The target is a YgiT-type zinc finger domain-containing protein from Acidiferrobacter, possibly just one domain of it: MRNWFTRLKRHDPHAAPRLCERCASPSLKRQIATYPVDLTGRLAGRRVDVYRVELDRCRQCGHLMPTPEGQAKVKRCVKVGRKLFLKSLD

The starting design is a 92-residue minibinder: QDEDDEEDEAEIQEFLDDIAAAVPDEAEEYYIEVDEENGTFTVAFRSANGRIIVFEGPAPPNPERARRRRRRFQRRFRRLLRRLRRRRRRRA

Predicted starting complex, target first:
Amino acid sequence: MRNWFTRLKRHDPHAAPRLCERCASPSLKRQIATYPVDLTGRLAGRRVDVYRVELDRCRQCGHLMPTPEGQAKVKRCVKVGRKLFLKSLD
Amino acid sequence: QDEDDEEDEAEIQEFLDDIAAAVPDEAEEYYIEVDEENGTFTVAFRSANGRIIVFEGPAPPNPERARRRRRRFQRRFRRLLRRLRRRRRRRA
């Protein structure tokens, strides 16, 4: 394939991770879903759900893997969720 | 400008409808953060059982529109909060 750039429509430039991080399956489904994040440290045992995250779901084992855009959203939203948890500890 | 306002109203309403549908029935606390640089709204709700869900709205196309969107959002969000409080009282 010599003209990679002319045929990129079938290859999403946000191409999901090629393989599932948990089971190595290449069978992934791109979707929008609520993404749960388990917090650590002082907030261990607490959970933040991030609404409508672009991610890949492994068809084999169900593992959720945010896209780069989805992960950026997750990071922004978790910071806000942590602020609410910390506010309520007082 | 009238067409921009109608688009903003529709986008804000869609975002608020998503929140109303997904927020836990016992939501007691909320936090809102406005990203002035990107013009996005991030809203977190906490229910009595400690669950938090976070929503991030779409960015406006430019900074001047962002200020008008922010005002519209704040008015509409206060109405949503009053509605959620009434819903909570009926279930308590």

The site on the target combines a strand, Arg47 to Val50, followed by Tyr51 and Arg52 in a loop, with a helical face running from Lys73 to Ser88. The binder's third strand pairs with the target's through backbone hydrogen bonds, while side chains from its sheet meet the helix. All structures and effects on binding here are computed estimates, not measurements.

Each mutant is compared with the parent sequence, meaning the best design so far. Mutations are always in the binder.

## Glu29Arg

Is complex formation favoured or disfavoured by Glu29Arg? Disfavoured, according to the prediction.

Glu29, on the binder's first strand, only grazes target Leu84 and Ser88, and arginine settles against Ser88. Elsewhere, binder Arg51 meets target Arg47, and binder Ile53 leaves target Asp49. The target helix is rich in lysine and arginine, so trading a negative charge for a positive one may be unwelcome. The parent sequence stays.

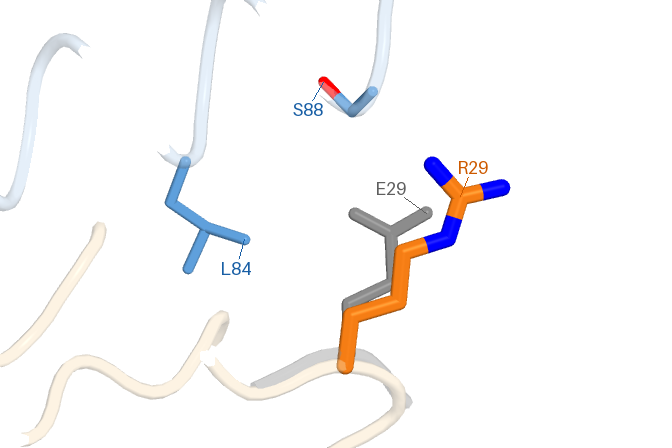
Glu29Arg beside target Leu84 and Ser88, with the old side chain in gray, the new one in orange and target residues in blue. In every panel, a dashed line is a polar contact in that particular model; the text goes by what most predictions agree on, which may be fewer bonds.

## Glu56Asp

Would the Glu56Asp mutant bind less well than the parent sequence? Yes, it is predicted to.

Glu56, on the third strand, lies against target Lys73 and forms a salt bridge with Arg76. Aspartate keeps both and adds Cys77, while binder Val54 reaches target Val48. The contacts do not explain the loss, though aspartate is generally less comfortable in a strand. Glutamate remains.

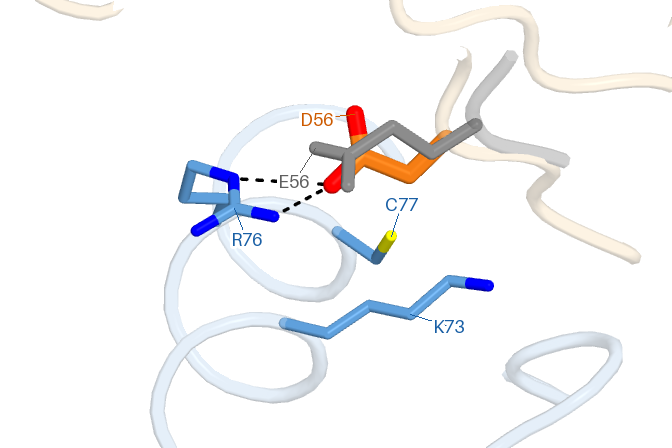
Glu56Asp with target Lys73, Arg76 and Cys77.

## Thr42Ile

Would you expect Thr42Ile to destabilise the complex? No, the complex is predicted to be stabilised.

Thr42, on the second strand, touches only Val80 of the target helix. Isoleucine extends that contact to Arg76 and Cys77, although binder Glu56 slips off target Lys73. It keeps the branching that suits a strand and replaces a hydroxyl with more hydrocarbon, which probably covers this largely nonpolar patch better. This mutant becomes the parent sequence.

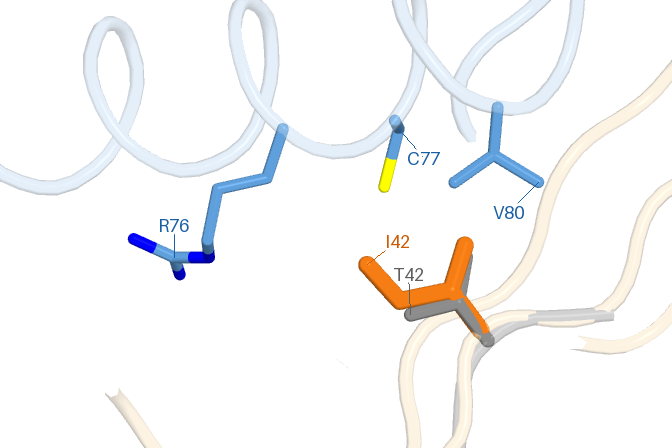
Thr42Ile with target Arg76, Cys77 and Val80.

## Asp18Glu

Does Asp18Glu sacrifice binding strength? No, predicted strength is preserved.

In this parent, Asp18 on the binder's first helix just brushes target Tyr51 and Arg52. The longer glutamate rests against Arg52 without forming a salt bridge, and binder Glu33 loses its packing against target Lys83. The extra reach brings no evident benefit, so Asp18 stays.

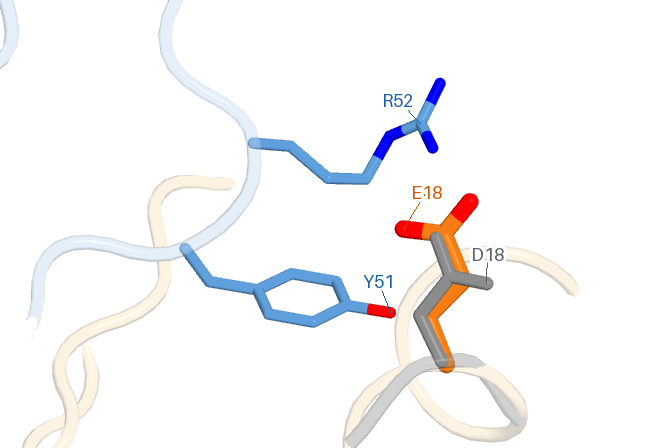
Asp18Glu near target Tyr51 and Arg52.

## Tyr31Leu

What is the net effect of Tyr31Leu on binding? Essentially none is predicted.

Tyr31, on the first strand, lies across target Val80, Lys83 and Leu84, and leucine meets the same residues. Hydrophobic cover seems to be enough here, with no particular need for a ring or hydroxyl. With nothing gained, the parent keeps its tyrosine.

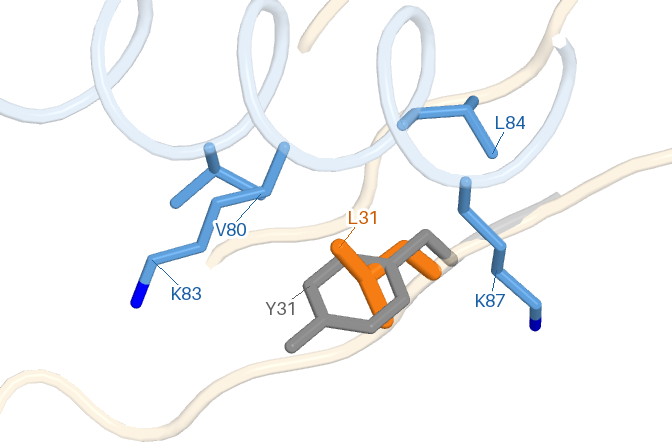
Tyr31Leu with target Val80, Lys83, Leu84 and Lys87.

## Ile52Ala

Would you keep the Ile52Ala mutant or drop it? Keep it, because predicted binding improves.

Binder Ile52, on the third strand, makes backbone hydrogen bonds with target Arg47 and Asp49 and presses its side chain against Val48, Gly81, Leu84 and Phe85. Alanine retains the hydrogen bonds but touches only Phe85. Binder Gly50 gains a backbone hydrogen bond to target Arg47, and binder Val54 reaches target Val48. Meanwhile target Asp49 loses its salt bridge with binder Arg51 and its contact with binder Ile53.

A smaller side chain plausibly relieves crowding and lets the strands pair further along their length. The parent sequence now carries Thr42Ile and Ile52Ala.

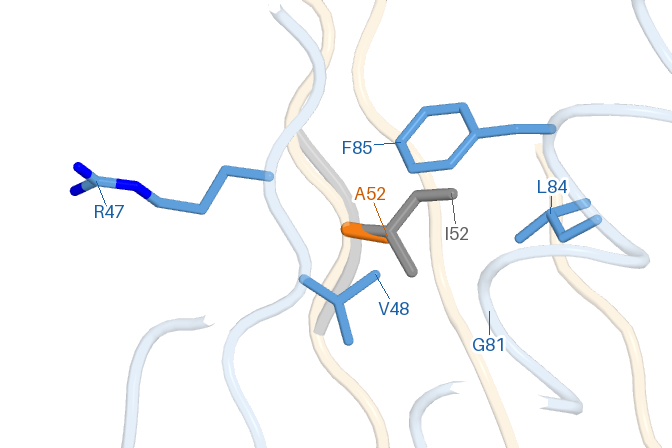
Ile52Ala with target Arg47, Val48, Gly81, Leu84 and Phe85.

## Asp18Glu with Ala52 in place

In this new parent, is complex formation favoured or disfavoured by Asp18Glu? Neither, as the prediction is about the same.

Asp18 now leans on target Tyr51, whereas glutamate only skims Tyr51 and Arg52. The two acids have proved interchangeable in both backgrounds, suggesting that their exact placement matters little. Aspartate is retained.

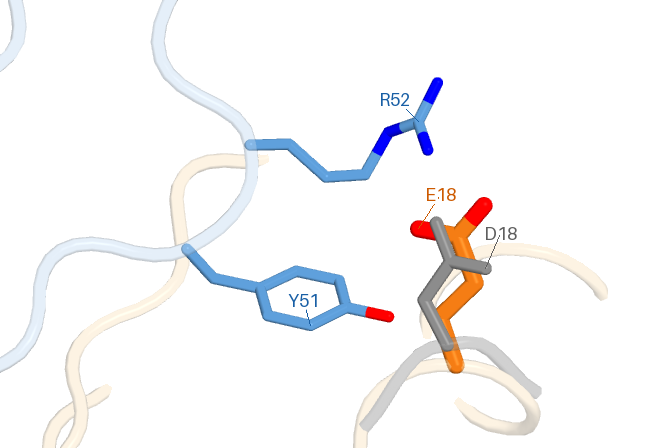
Asp18Glu beside target Tyr51 and Arg52.

## Glu29Gln

Would the Glu29Gln mutant bind less well than the parent sequence? No, it is expected to bind about as well.

Glu29 here touches target Leu84. Glutamine, similar in size but uncharged, instead forms a hydrogen bond with Ser88. Such a bond at the rim of an interface competes with water, which may be why it earns nothing. The parent is unchanged.

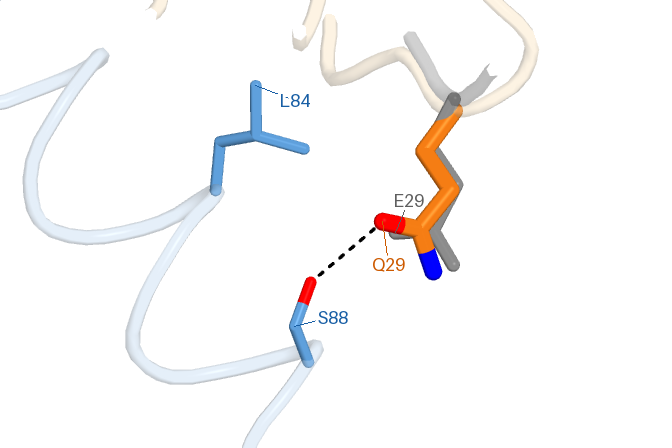
Glu29Gln with target Leu84 and Ser88.

## Glu29Ala

Would you expect Glu29Ala to destabilise the complex? No, its computed stability stays much the same.

Alanine reduces the contact with target Leu84 to a graze. Neither glutamate's length nor its charge appears necessary, so the earlier setback probably reflects something arginine adds, such as positive charge, although that was in a different parent. Glu29 stays.

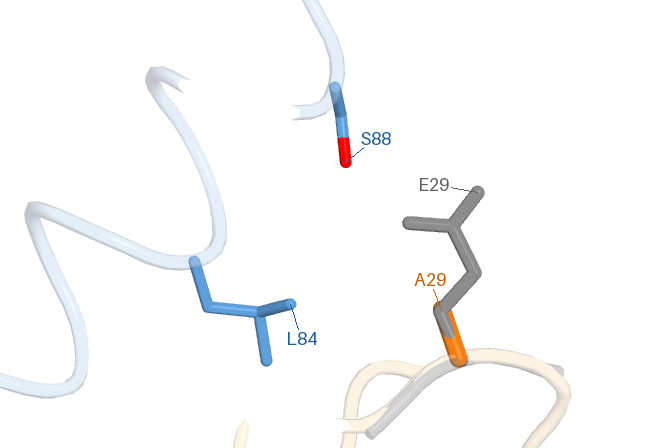
Glu29Ala with target Leu84 and Ser88.

## Phe45Ile

Does Phe45Ile sacrifice binding strength? Yes, predicted strength falls.

Phe45, on the second strand, hardly reaches target Leu84, and neither does isoleucine. Binder Ile53 even gains a contact with target Tyr51, so the interface offers no explanation. Strand side chains alternate faces, and Phe45 may point into the binder's own core, where losing the ring could loosen the fold. We keep phenylalanine.

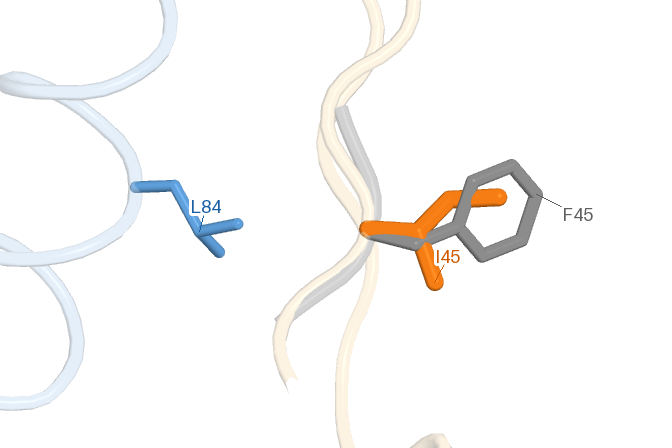
Phe45Ile with target Leu84.

## Phe55Leu

What happens to binding overall with Phe55Leu? No net change is predicted.

Phe55, on the third strand, rests against target Tyr51, and leucine does likewise. Two neighbouring rings might suggest a special aromatic interaction, but an aliphatic surface apparently serves as well. The parent sequence stands.

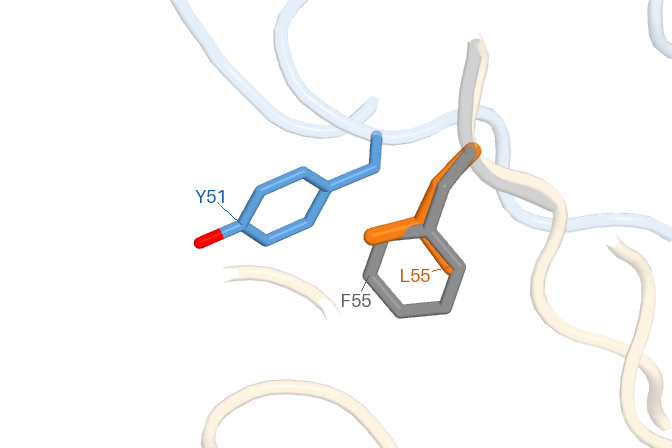
Phe55Leu with target Tyr51.

## Val54Arg

Should we keep Val54Arg or drop it? Drop it, because predicted binding suffers severely.

Val54 sits in the middle of the paired third strand, hydrogen bonding through its backbone to target Asp49 and Tyr51 while its side chain meets Val48 and Cys77. With arginine, no reliable arrangement of the complex emerges, so its contacts cannot be read. Presumably a long, charged side chain cannot fit this nonpolar space between the target's strand and helix.

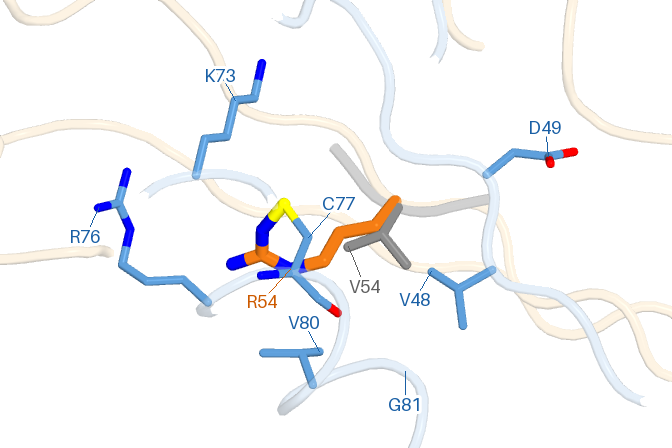
Val54Arg with target Val48, Asp49, Lys73, Arg76, Cys77, Val80 and Gly81.

## Val54Ala

Does Val54Ala favour or disfavour complex formation? Neither, since predicted binding is largely unaffected.

Alanine keeps the backbone hydrogen bonds and the contact with target Cys77, but gives up Val48. Binder Ile53 regains target Asp49. The position seems to tolerate less side chain as long as the strands stay paired. Valine remains in the parent.

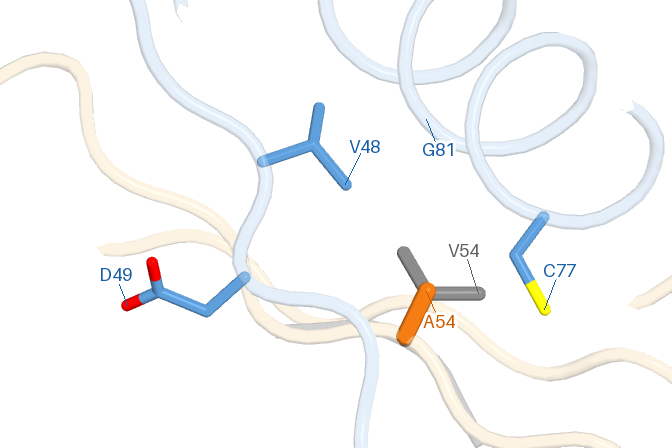
Val54Ala with target Val48, Asp49, Cys77 and Gly81.

## Phe45Val

Would the Phe45Val mutant bind less well than the parent sequence? Yes, its modelled binding is weaker.

Valine, like phenylalanine, scarcely touches target Leu84, and binder Ile53 picks up target Asp49 and Tyr51. Again the contacts do not account for the loss. That both smaller, branched replacements fare worse fits the idea that the ring supports the binder's fold, so Phe45 stays.

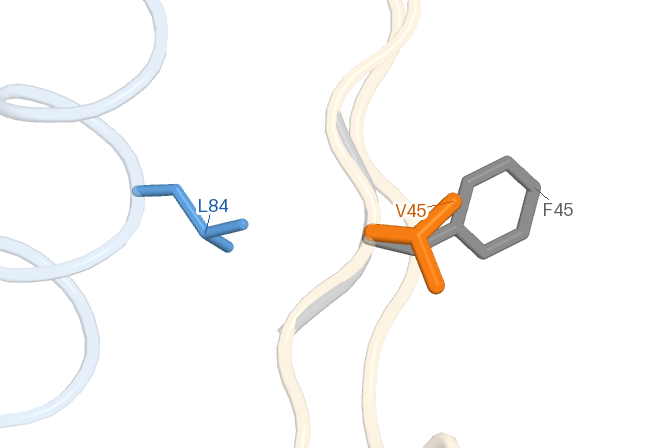
Phe45Val with target Leu84.

## Ala52Trp

Would you expect Ala52Trp to destabilise the complex? Yes, a large destabilisation is predicted.

Tryptophan keeps alanine's backbone hydrogen bonds to target Arg47 and Asp49 and adds Leu84 to the Phe85 contact. The surroundings shift, however. Binder Ile42 loses target Cys77, and target Tyr51 exchanges binder Asp18 for Ile53. Binder Tyr31 trades packing against target Lys83 for a hydrogen bond, and binder Arg51 recovers its salt bridge with target Asp49.

Alanine has now outdone both isoleucine and tryptophan, which suggests that bulk here pushes the partners out of their best fit. Ala52 stays.

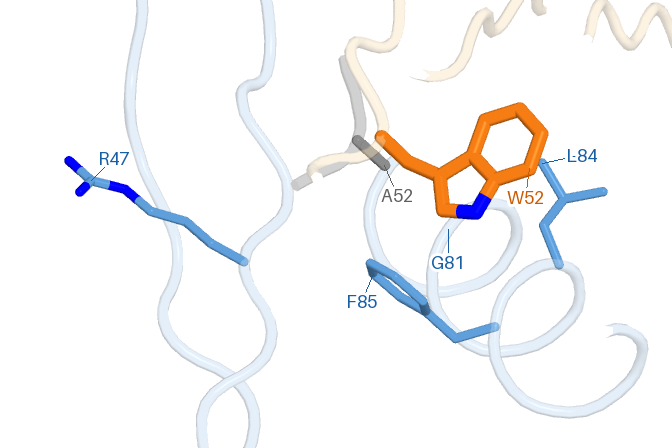
Ala52Trp with target Arg47, Gly81, Leu84 and Phe85.

## Phe55Val

Is binding strength sacrificed by Phe55Val? No, it is predicted to hold.

Valine, though much smaller than phenylalanine, still reaches target Tyr51. Binder Ile53 gains target Asp49 and Tyr51, and binder Asp35 meets target Arg76. These additions may offset the missing ring or may simply matter little. The parent keeps Phe55.

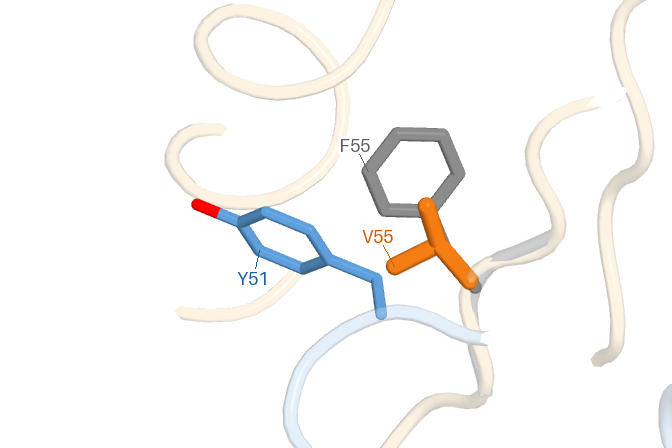
Phe55Val with target Tyr51.

## Phe55Ile

What is the net effect on binding of Phe55Ile? The prediction shows none to speak of.

Isoleucine also preserves the contact with target Tyr51. Binder Ile53 again gains target Asp49 and Tyr51, and binder Tyr31 reaches target Lys87. With four hydrophobic residues performing alike, shape seems unimportant at position 55. The parent is unchanged.

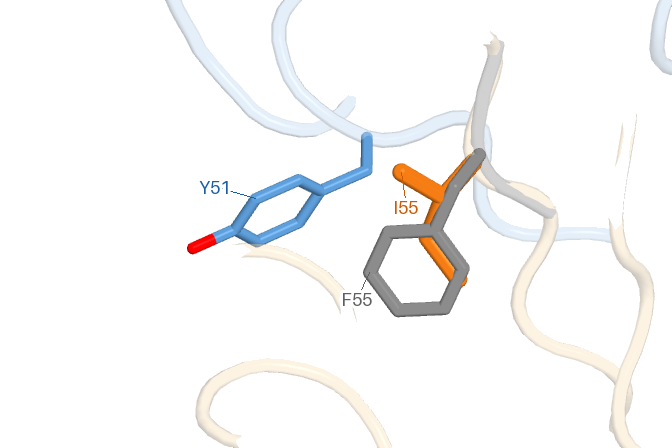
Phe55Ile with target Tyr51.

## Arg51Val

Would you keep or drop Arg51Val? Drop it, as binding is predicted to suffer.

Binder Arg51, on the third strand, lies against target Arg47, bringing two positive charges close. Valine keeps the contact and removes that apparent clash, but binder Arg46 loses target Phe85. That loss may contribute, as may giving up a positive charge near target Asp49, though this parent has no salt bridge there. The cause remains uncertain, and arginine stays.

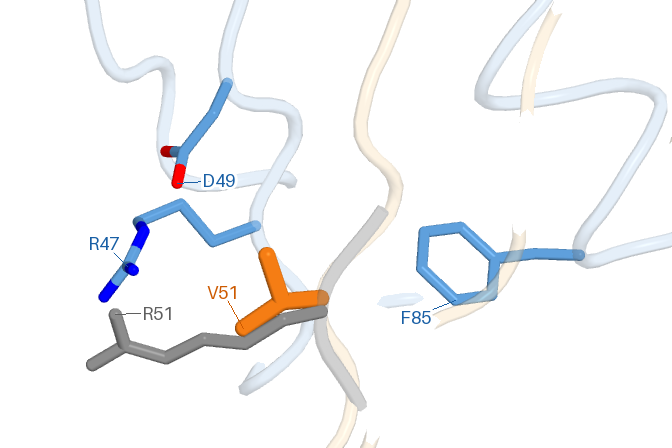
Arg51Val with target Arg47, Asp49 and Phe85.

## What the target wants

The best design carries Thr42Ile and Ile52Ala, and its predicted binding is far better than that of the starting design, with a confidently modelled interface: QDEDDEEDEAEIQEFLDDIAAAVPDEAEEYYIEVDEENGTFIVAFRSANGRAIVFEGPAPPNPERARRRRRRFQRRFRRLLRRLRRRRRRRA

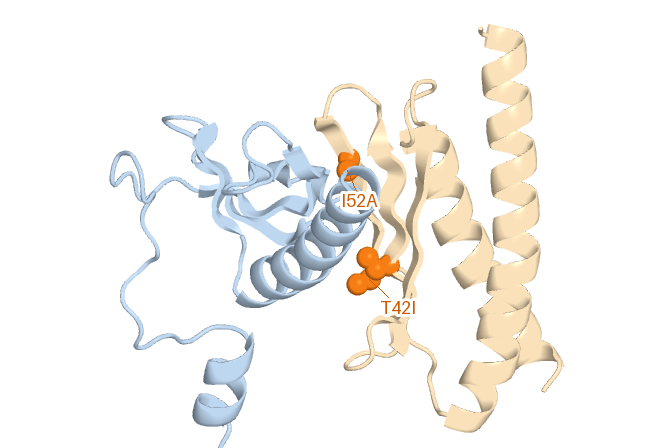
The whole final complex, with the target in pale blue, the binder in pale orange and the side chains that differ from the start as orange spheres.

The predictions favour a binder that extends the target's sheet, with the backbone of binder Gly50, Ala52 and Val54 bonded to target Arg47, Asp49 and Tyr51. The side chains facing the target there should be small: alanine at binder position 52, and valine or alanine at 54.

Against the target helix, they favour hydrophobic cover, with binder Ile42 over Arg76, Cys77 and Val80, and tyrosine or leucine at binder position 31 over Val80, Lys83 and Leu84. Binder Glu33 and Glu56 form salt bridges with target Lys83 and Arg76, though Glu33 was never varied. Target Tyr51 accepts any of the hydrophobic residues tried at binder position 55, while binder position 18 takes either acid and 29 tolerates glutamine or alanine.

Above all, the predictions argue against bulk at binder position 52 and arginine at 54. They also disfavour arginine at 29, aspartate at 56, valine at 51, and replacing Phe45 with isoleucine or valine, even though it hardly meets the target.